Researcher: How does an antibody grip a helical surface where exposed aromatic rings lie among charged side chains? The target is CowN, the N(2)-fixation sustaining protein from Campylobacterales.

Its sequence: MNETTDRYVTFANIDCYKYASEVLDGIIEVTTDEKFNNQFWDTFKSKIPQTYRDKNPDEKVLYLVCANVFYIEELFEVSKHERGLEIMKKCEYDCC

The starting Fv: VH: QVQLQESGPGLVKPSQTLSLTCSFSGFSVTNFNSGWGWIRQPSGKGLEWLAYIAVRDIIKYNPSLKSRLTISKDTSKNQVSLKITSVTAADTAVYFCARTDKRHFDYWGQGTLVTVSS VL: DIQMTQSTSSLSASVGDRVTITCRASQRLYNSLAWYQQKPGKAVKLLIYYANRLQSGVPSRFSGSGSGTDYTLTISSLQQEDFATYFCQQSRSLPLTFGQGTKLEIK

Backbone model:
């Protein structure tokens, strides 16, 4: 949990970095199926900060997610990833 | 403050192209997911979303109008435009432009009536 | 496409009344729902977004509630200026779709 982030101070009881990390989990899960993967998602995954992989998501993780909400929502819609859609919407409205 | 105003031809003949312009002010272009959309309302009927274009040039169209729609923006002129080709009487409506944020519309223009008639 | 249904097309009420307007979606929205107020000749106003968040500048007598497929707009003490048509809109998936509206009239 990223208890030391400045983002946490502005949204009591909201862990925005955790939400963003869970969105990335969904993206990786969906795009493992080549039917849903493409050059855009390969490029996206190359930009994922190491802090996500270290289980210590930070503002860079959140920024990557917030900058791509339209693409992420479409991905989860077409793949019917309901948990991903739920988390993306919460992240967008609470954290972006 | 955010302001939007639609401008359109009023009357268009069937089969022609309907062109609409939205002039906007007070709108920041730095928001990732902000943009502009078009919504229409036929007389006495509900609202129908047509399109939006984000500040990052992501464009989405309502598929029910197939490929008849073109949305574009010119931020140097503070304008967004919509074209609808091959119009019929079914395209008669009040047309609204609006600012979109997170796929809802937080500021709307007053609307402009377009009538498609022979 | 997600269909939005407002089962009541017209509702009569008096100033001071508590008014409830309902909206049902054909699929779960995950709170991605907005409420709008429309008066003739005026720009449409956003009242509520994300099911229950009050838009800046909207009076606190307006509130939103609900989850899943069923959502409600409540006006806690109706004022003269609240007589208008109210629309819900889902923002969960494209195409974005609206309810057909509920006209709130003076009793």
């Amino acid at each position: 949990m990223n208890e030391t982030t400045d983002r946490y101070v502005t949204f009591a009881n909201i862990d925005c970095y955790k939400y963003a990390s869970e969105v990335l989990d969904g993206i990786i899960e969906v795009t493992t199926d080549e039917k849903f993967n493409n050059q855009f998602w390969d490029t996206f995954k190359s930009k994922i900060p190491q802090t996500y992989r270290d289980k210590n998501p930070d503002e860079k993780v959140l920024y990557l997610v917030c900058a791509n909400v339209f693409y992420i929502e479409e991905l989860f819609e077409v793949s019917k990833h309901e948990r991903g859609l739920e988390i993306m919407k919460k992240c967008e409205y609470d954290c972006c | 403050q955010v302001q939007l105003q639609e401008s359109g031809p009023g009357l268009v003949k069937p089969s022609q192209t309907l062109s609409l312009t939205c002039s906007f002010s007070g709108f920041s272009v730095t928001n990732f997911n902000s943009g502009w959309g078009w919504i229409r309302q036929p007389s006495g009927k509900g609202l129908e979303w047509l399109a939006y274009i984000a500040v990052r040039d992501i464009i989405k169209y309502n598929p029910s109008l197939k490929s008849r729609l073109t949305i574009s923006k010119d931020t140097s002129k503070n304008q967004v435009s919509l074209k609808i080709t091959s119009v019929t009487a079914a395209d008669t409506a009040v047309y609204f432009c609006a600012r979109t944020d997170k796929r809802h519309f937080d500021y709307w223009g007053q609307g402009t009536l377009v009538t498609v008639s022979s | 496409d997600i269909q939005m249904t407002q089962s009541t097309s017209s509702l009569s009420a008096s100033v001071g009344d508590r008014v409830t307007i309902t909206c049902r979606a054909s699929q779960r929205l995950y709170n991605s729902l907005a409420w709008y107020q429309q008066k003739p000749g005026k720009a449409v106003k956003l009242l509520i977004y994300y099911a229950n968040r009050l838009q800046s500048g909207v009076p606190s007598r307006f509130s939103g509630s609900g989850s899943g497929t069923d959502y409600t707009l409540t006006i806690s003490s109706l004022q003269q200026e609240d007589f208008a048509t109210y629309f819900c809109q889902q923002s969960r998936s494209l195409p974005l779709t609206f309810g057909q509206g509920t006209k709130l009239e003076i009793k």

Modeller: It has to cover target F70 and Y93 while accommodating the surrounding glutamates and lysines. All structures and outcomes here are computed, not measured. Numbering runs sequentially along each chain, and each variant is built on the best design so far, called the reference.

Researcher: Light-chain Y30 contacts target E82 and E86, S32 meets target K89, and R53 engages target Y93 and D94. What do Y30N, S32D and R53M do?

Modeller: Predicted binding is reduced. No reliable pose emerges, but methionine cannot keep the salt bridge to target D94, which may contribute.

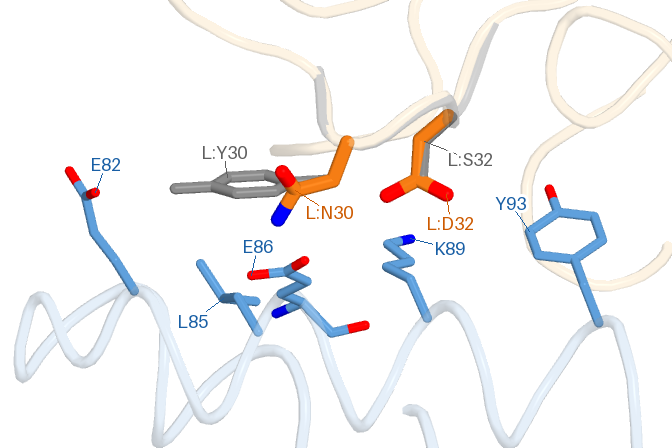
Light-chain Y30N and S32D overlaid on the reference pose, with old side chains gray, new ones orange, and target residues including E82, E86 and K89 blue. Dashes in these pictures mark polar contacts in a single prediction; only those that persist from model to model count as bonds in the text.

Researcher: What about heavy-chain A54F and K102H with light-chain S93Y? The alanine touches target F70, the lysine target E92 and Y93, and the serine grazes target E77.

Modeller: That variant comes out behind in the prediction. Its placement is uncertain, so crowding by three new rings is only a guess.

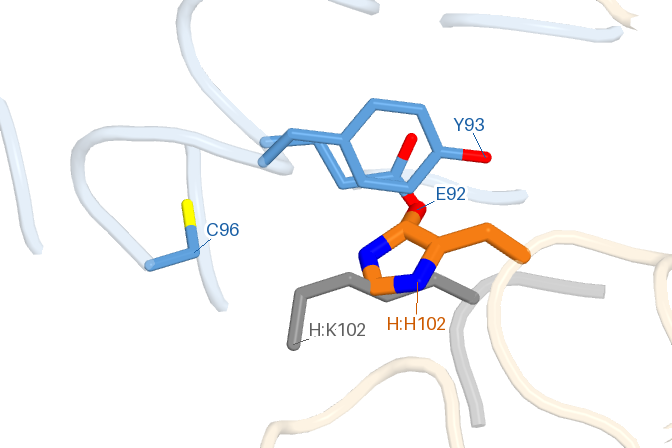
Heavy-chain K102H beside target E92, Y93 and C96.

Researcher: Heavy-chain T100 has no consistent target contact. What does T100L do?

Modeller: Predicted affinity increases greatly, and this becomes the reference. The leucine only brushes target F70, but heavy-chain R56 gains hydrogen bonds to target N68 and the A67 backbone, while some contacts elsewhere lapse. The benefit may be indirect, with leucine settling the neighbouring loops.

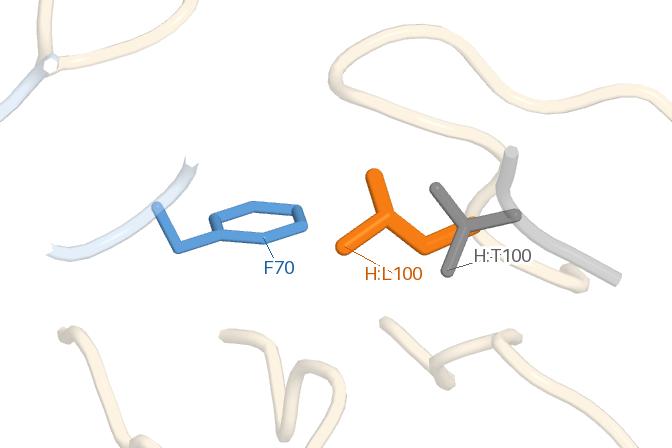
Heavy-chain T100L beside target F70.

Researcher: Heavy-chain K60 forms a salt bridge with target E74, and light-chain S93 now rests against target E77. How do K60R and S93G fare?

Modeller: Predicted binding is improved, and both carry forward. Arginine keeps the bridge and adds packing against target E74, while glycine scarcely reaches target E77. Light-chain Y30 and S32 gain contact with target L85 and K89, respectively. Either the broader arginine or a more flexible loop could be responsible.

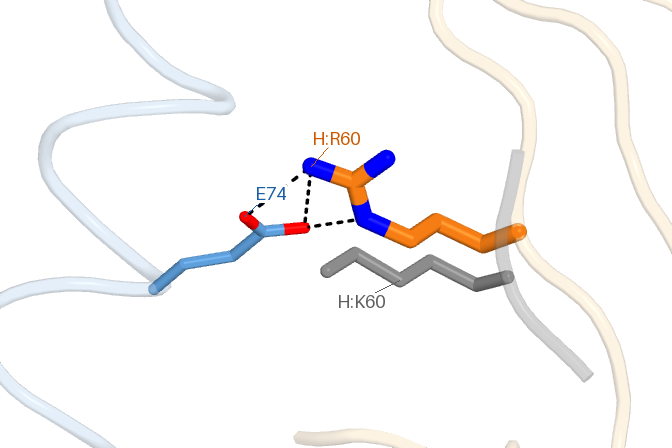
Heavy-chain K60R beside target E74.

Researcher: Take heavy-chain V55I with light-chain Y30L and G93S. The valine touches target F70, the tyrosine target E82, L85 and E86, and the glycine grazes target E77.

Modeller: Predicted binding is essentially unchanged, so the reference stays. Isoleucine still meets target F70, leucine trades the hydrogen bond to target E82 for packing, and serine leans on target E77. Light-chain R28 gains a salt bridge to target E82. Gains and losses may cancel.

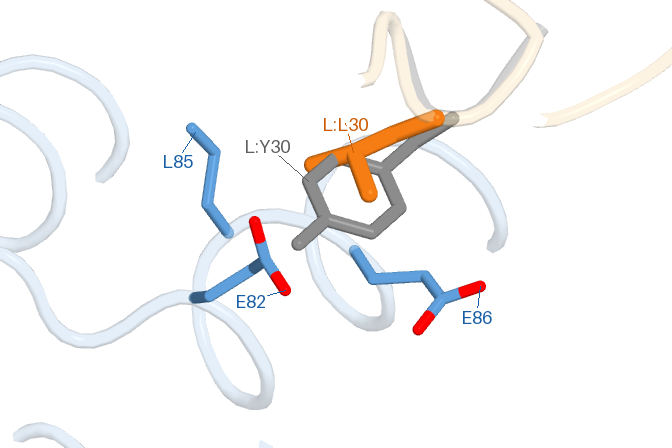
Light-chain Y30L beside target E82, L85 and E86.

Researcher: Light-chain Y50 lies against target Y93, and S91 makes a backbone hydrogen bond to target K89. What follows from Y50I and S91N?

Modeller: Predicted affinity is much lower, with no dependable pose. Losing ring-to-ring packing is a plausible cause, though the asparagine may also matter.

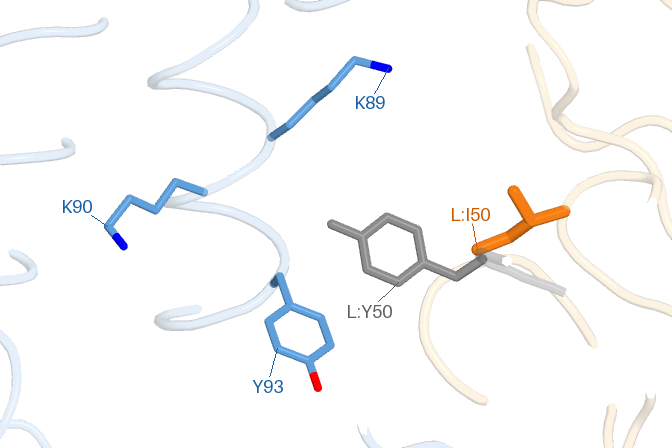
Light-chain Y50I near target K89, K90 and Y93.

Researcher: And light-chain Y49F with Y50M? Both tyrosines touch target Y93.

Modeller: The predicted effect is strongly negative, and the geometry is unresolved. Phenylalanine retains a ring whereas methionine does not, which again suggests light-chain Y50 matters, without isolating it.

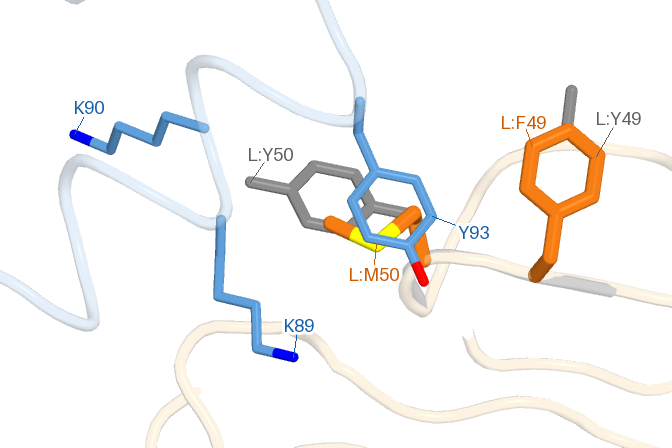
Light-chain Y49F and Y50M overlaid on the reference pose near target K89, K90 and Y93.

Researcher: Suppose light-chain Y30H accompanies Y50I, changing the contacts with target E82, L85 and E86 and with target Y93, respectively.

Modeller: It comes out far behind in the prediction and docks differently. Histidine hydrogen-bonds to target E77, while isoleucine has no stable partner. The tyrosines may together help orient the light chain.

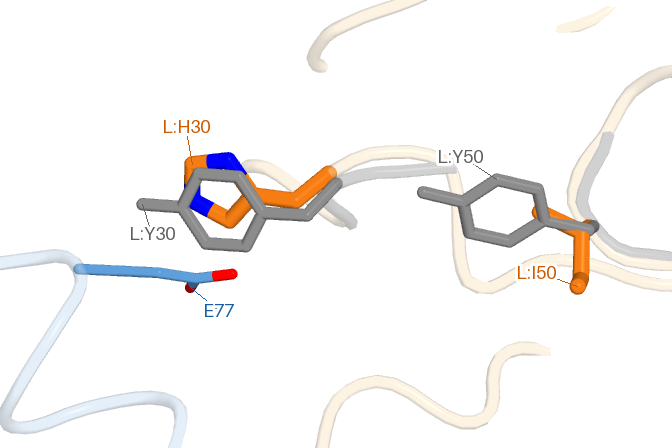
Light-chain Y30H and Y50I with target E77, the reference binder overlaid on the new pose.

Researcher: Heavy-chain R56 hydrogen-bonds to target N68 and the A67 backbone. What about R56N alone?

Modeller: Predicted affinity decreases sharply. There is no trustworthy pose, but this single mutation shows that the position matters. Asparagine can donate hydrogen bonds too, yet lacks the charge and probably the reach.

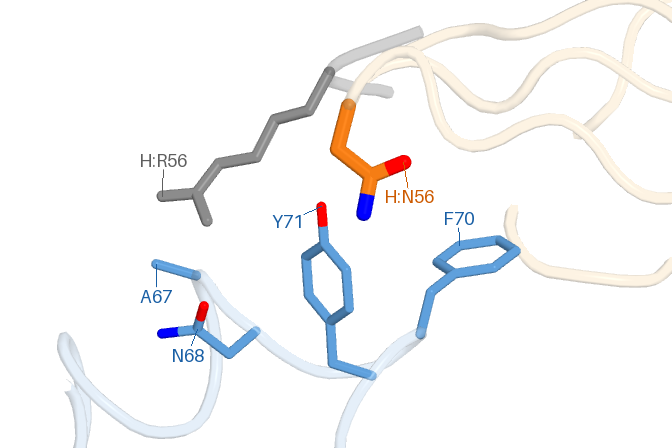
Heavy-chain R56N overlaid on the reference pose near target A67 and N68.

Researcher: Light-chain S32 sits against target K89. What happens with S32G?

Modeller: Predicted binding is reduced. That contact disappears, and light-chain R92 loses its hold on target L85 and K89. Even this small side chain seems to support its neighbours.

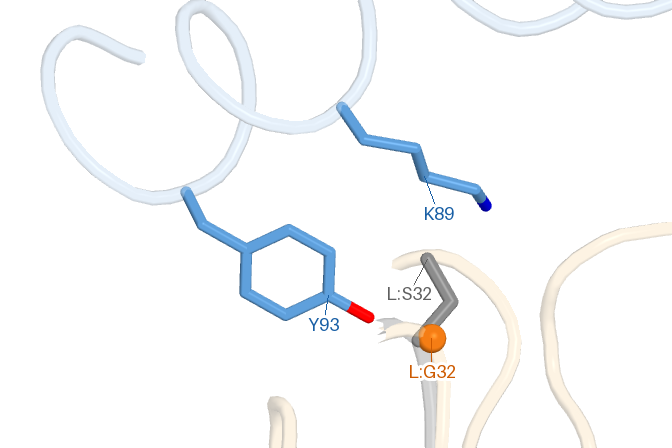
Light-chain S32G near target K89 and Y93.

Researcher: Consider heavy-chain K102I with light-chain S32W and S91W. The lysine lies along target E92 and Y93, and both serines contact target K89.

Modeller: Predicted affinity is far lower, and no convincing arrangement appears. Two tryptophans may overfill the space around target K89, although losing the lysine could also hurt.

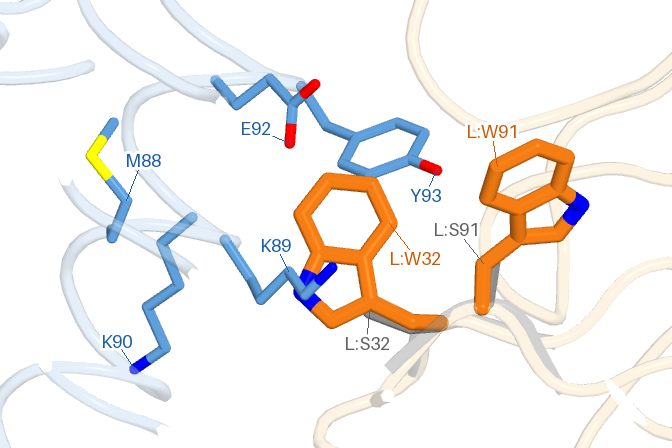
Light-chain S32W and S91W overlaid on the reference pose near target K89, E92 and Y93.

Researcher: How about heavy-chain R56S with light-chain Y30L and G93S? The arginine bonds to target A67 and N68, the tyrosine meets target E82, L85 and E86, and the glycine skims target E77.

Modeller: Predicted binding is greatly reduced, with the new contacts uncertain. Suspicion falls on R56S, since both light-chain mutations appear in the neutral variant and replacing this arginine alone is costly.

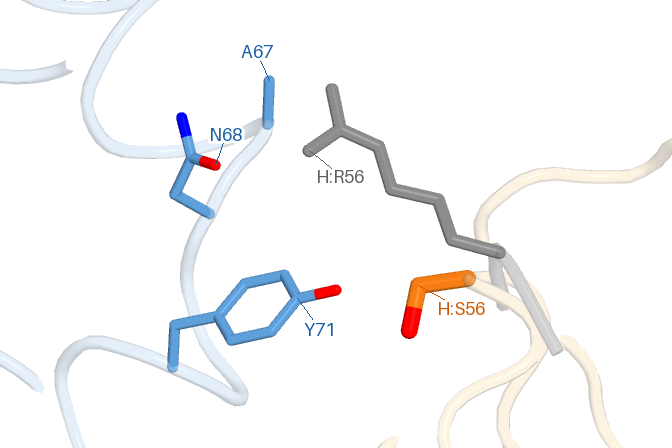
Heavy-chain R56S overlaid on the reference pose near target A67, N68 and Y71.

Researcher: Heavy-chain R103 touches target F70 and pairs with target E73, close to the like charge of target K89. Light-chain R92 pairs with target E82 and contacts target L85 and K89. What do R103W and R92M give?

Modeller: A large negative effect on predicted binding. Tryptophan touches target F70 and hydrogen-bonds to target E73, and methionine keeps target L85, but both salt bridges vanish. Neutral contacts apparently cannot replace the charge pairing.

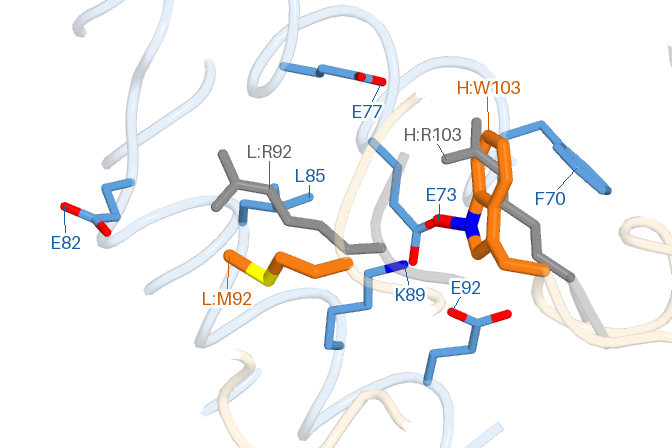
Heavy-chain R103W and light-chain R92M near target F70, E73, E82 and L85.

Researcher: And heavy-chain R103H with light-chain Y49L? The arginine engages target F70 and E73, and the tyrosine target Y93.

Modeller: Predicted affinity decreases steeply, without a credible pose. Histidine, shorter and mostly neutral, probably forfeits the salt bridge, while leucine removes a ring. Their shares cannot be separated.

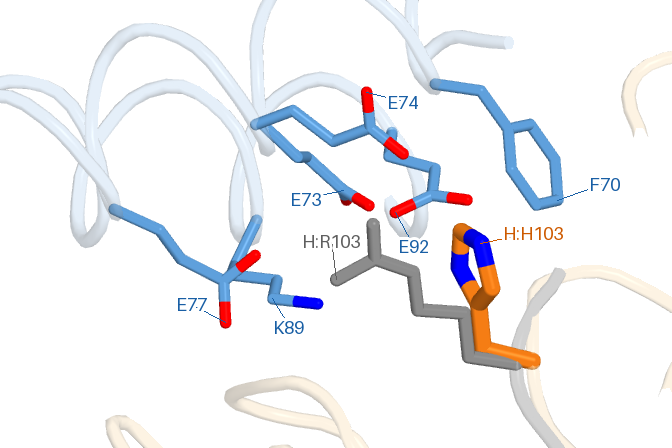
Heavy-chain R103H overlaid on the reference pose near target F70, E73 and K89.

Researcher: What about heavy-chain V55Y and R60K with light-chain Y30L? The valine touches target F70, the arginine pairs with target E74, and the old tyrosine contacts target E82, L85 and E86.

Modeller: This comes out ahead in the prediction and becomes the reference. Heavy-chain Y55 packs against target A67 and F70 and hydrogen-bonds to the target backbone at A67, V69 and F70. Lysine keeps the salt bridge, leucine covers the old tyrosine's patch, and light-chain R28 pairs with target E82. The added hydrogen bonds make V55Y a plausible contributor, but no variant isolates it.

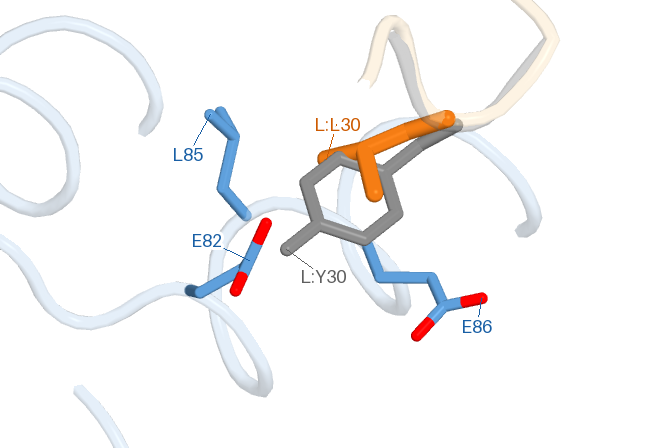
Light-chain Y30L against target E82, L85 and E86.

Researcher: Which design is best overall?

Modeller: That one, with predicted binding far improved over the start and moderate confidence in its interface. It carries heavy-chain V55Y and T100L and light-chain Y30L and S93G.

Its sequence: VH: QVQLQESGPGLVKPSQTLSLTCSFSGFSVTNFNSGWGWIRQPSGKGLEWLAYIAYRDIIKYNPSLKSRLTISKDTSKNQVSLKITSVTAADTAVYFCARLDKRHFDYWGQGTLVTVSS VL: DIQMTQSTSSLSASVGDRVTITCRASQRLLNSLAWYQQKPGKAVKLLIYYANRLQSGVPSRFSGSGSGTDYTLTISSLQQEDFATYFCQQSRGLPLTFGQGTKLEIK

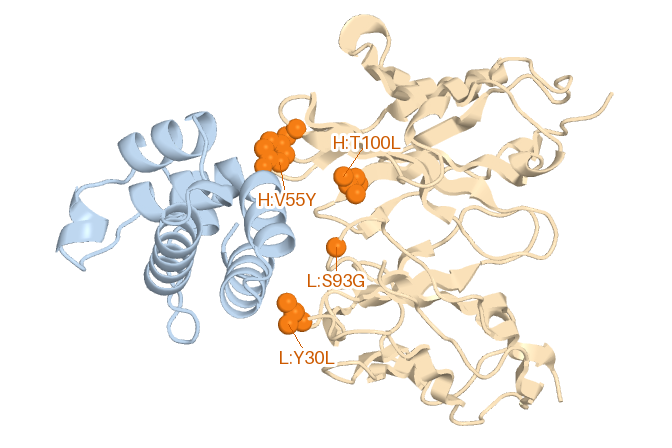
The whole final complex, with the target pale blue, the binder pale orange, and side chains differing from the start as orange spheres.

Researcher: So what does this target want from a binder?

Modeller: The predictions favor enclosing both aromatic rings. Target F70 takes hydrophobic packing from heavy-chain Y52, A54, Y55, I58 and L100, with leucine at 100 the clearest single gain. Target Y93 takes aromatic partners at light-chain 49 and 50.

Around them, the predictions favor long, positive side chains: heavy-chain R56 for hydrogen bonds to target A67 and N68, heavy-chain R103 for target E73, lysine or arginine at heavy-chain 60 for target E74, and light-chain R92 and R53 for target E82 and D94. Light-chain 30 accepts tyrosine or leucine, and serines at light-chain 32 and 91 suit the space beside target K89.

They disfavor shortening heavy-chain R56 or stripping light-chain S32 to glycine. Judging from combined mutations, they also disfavor removing the rings beside target Y93, neutralizing the salt bridges, and adding bulk around target K89.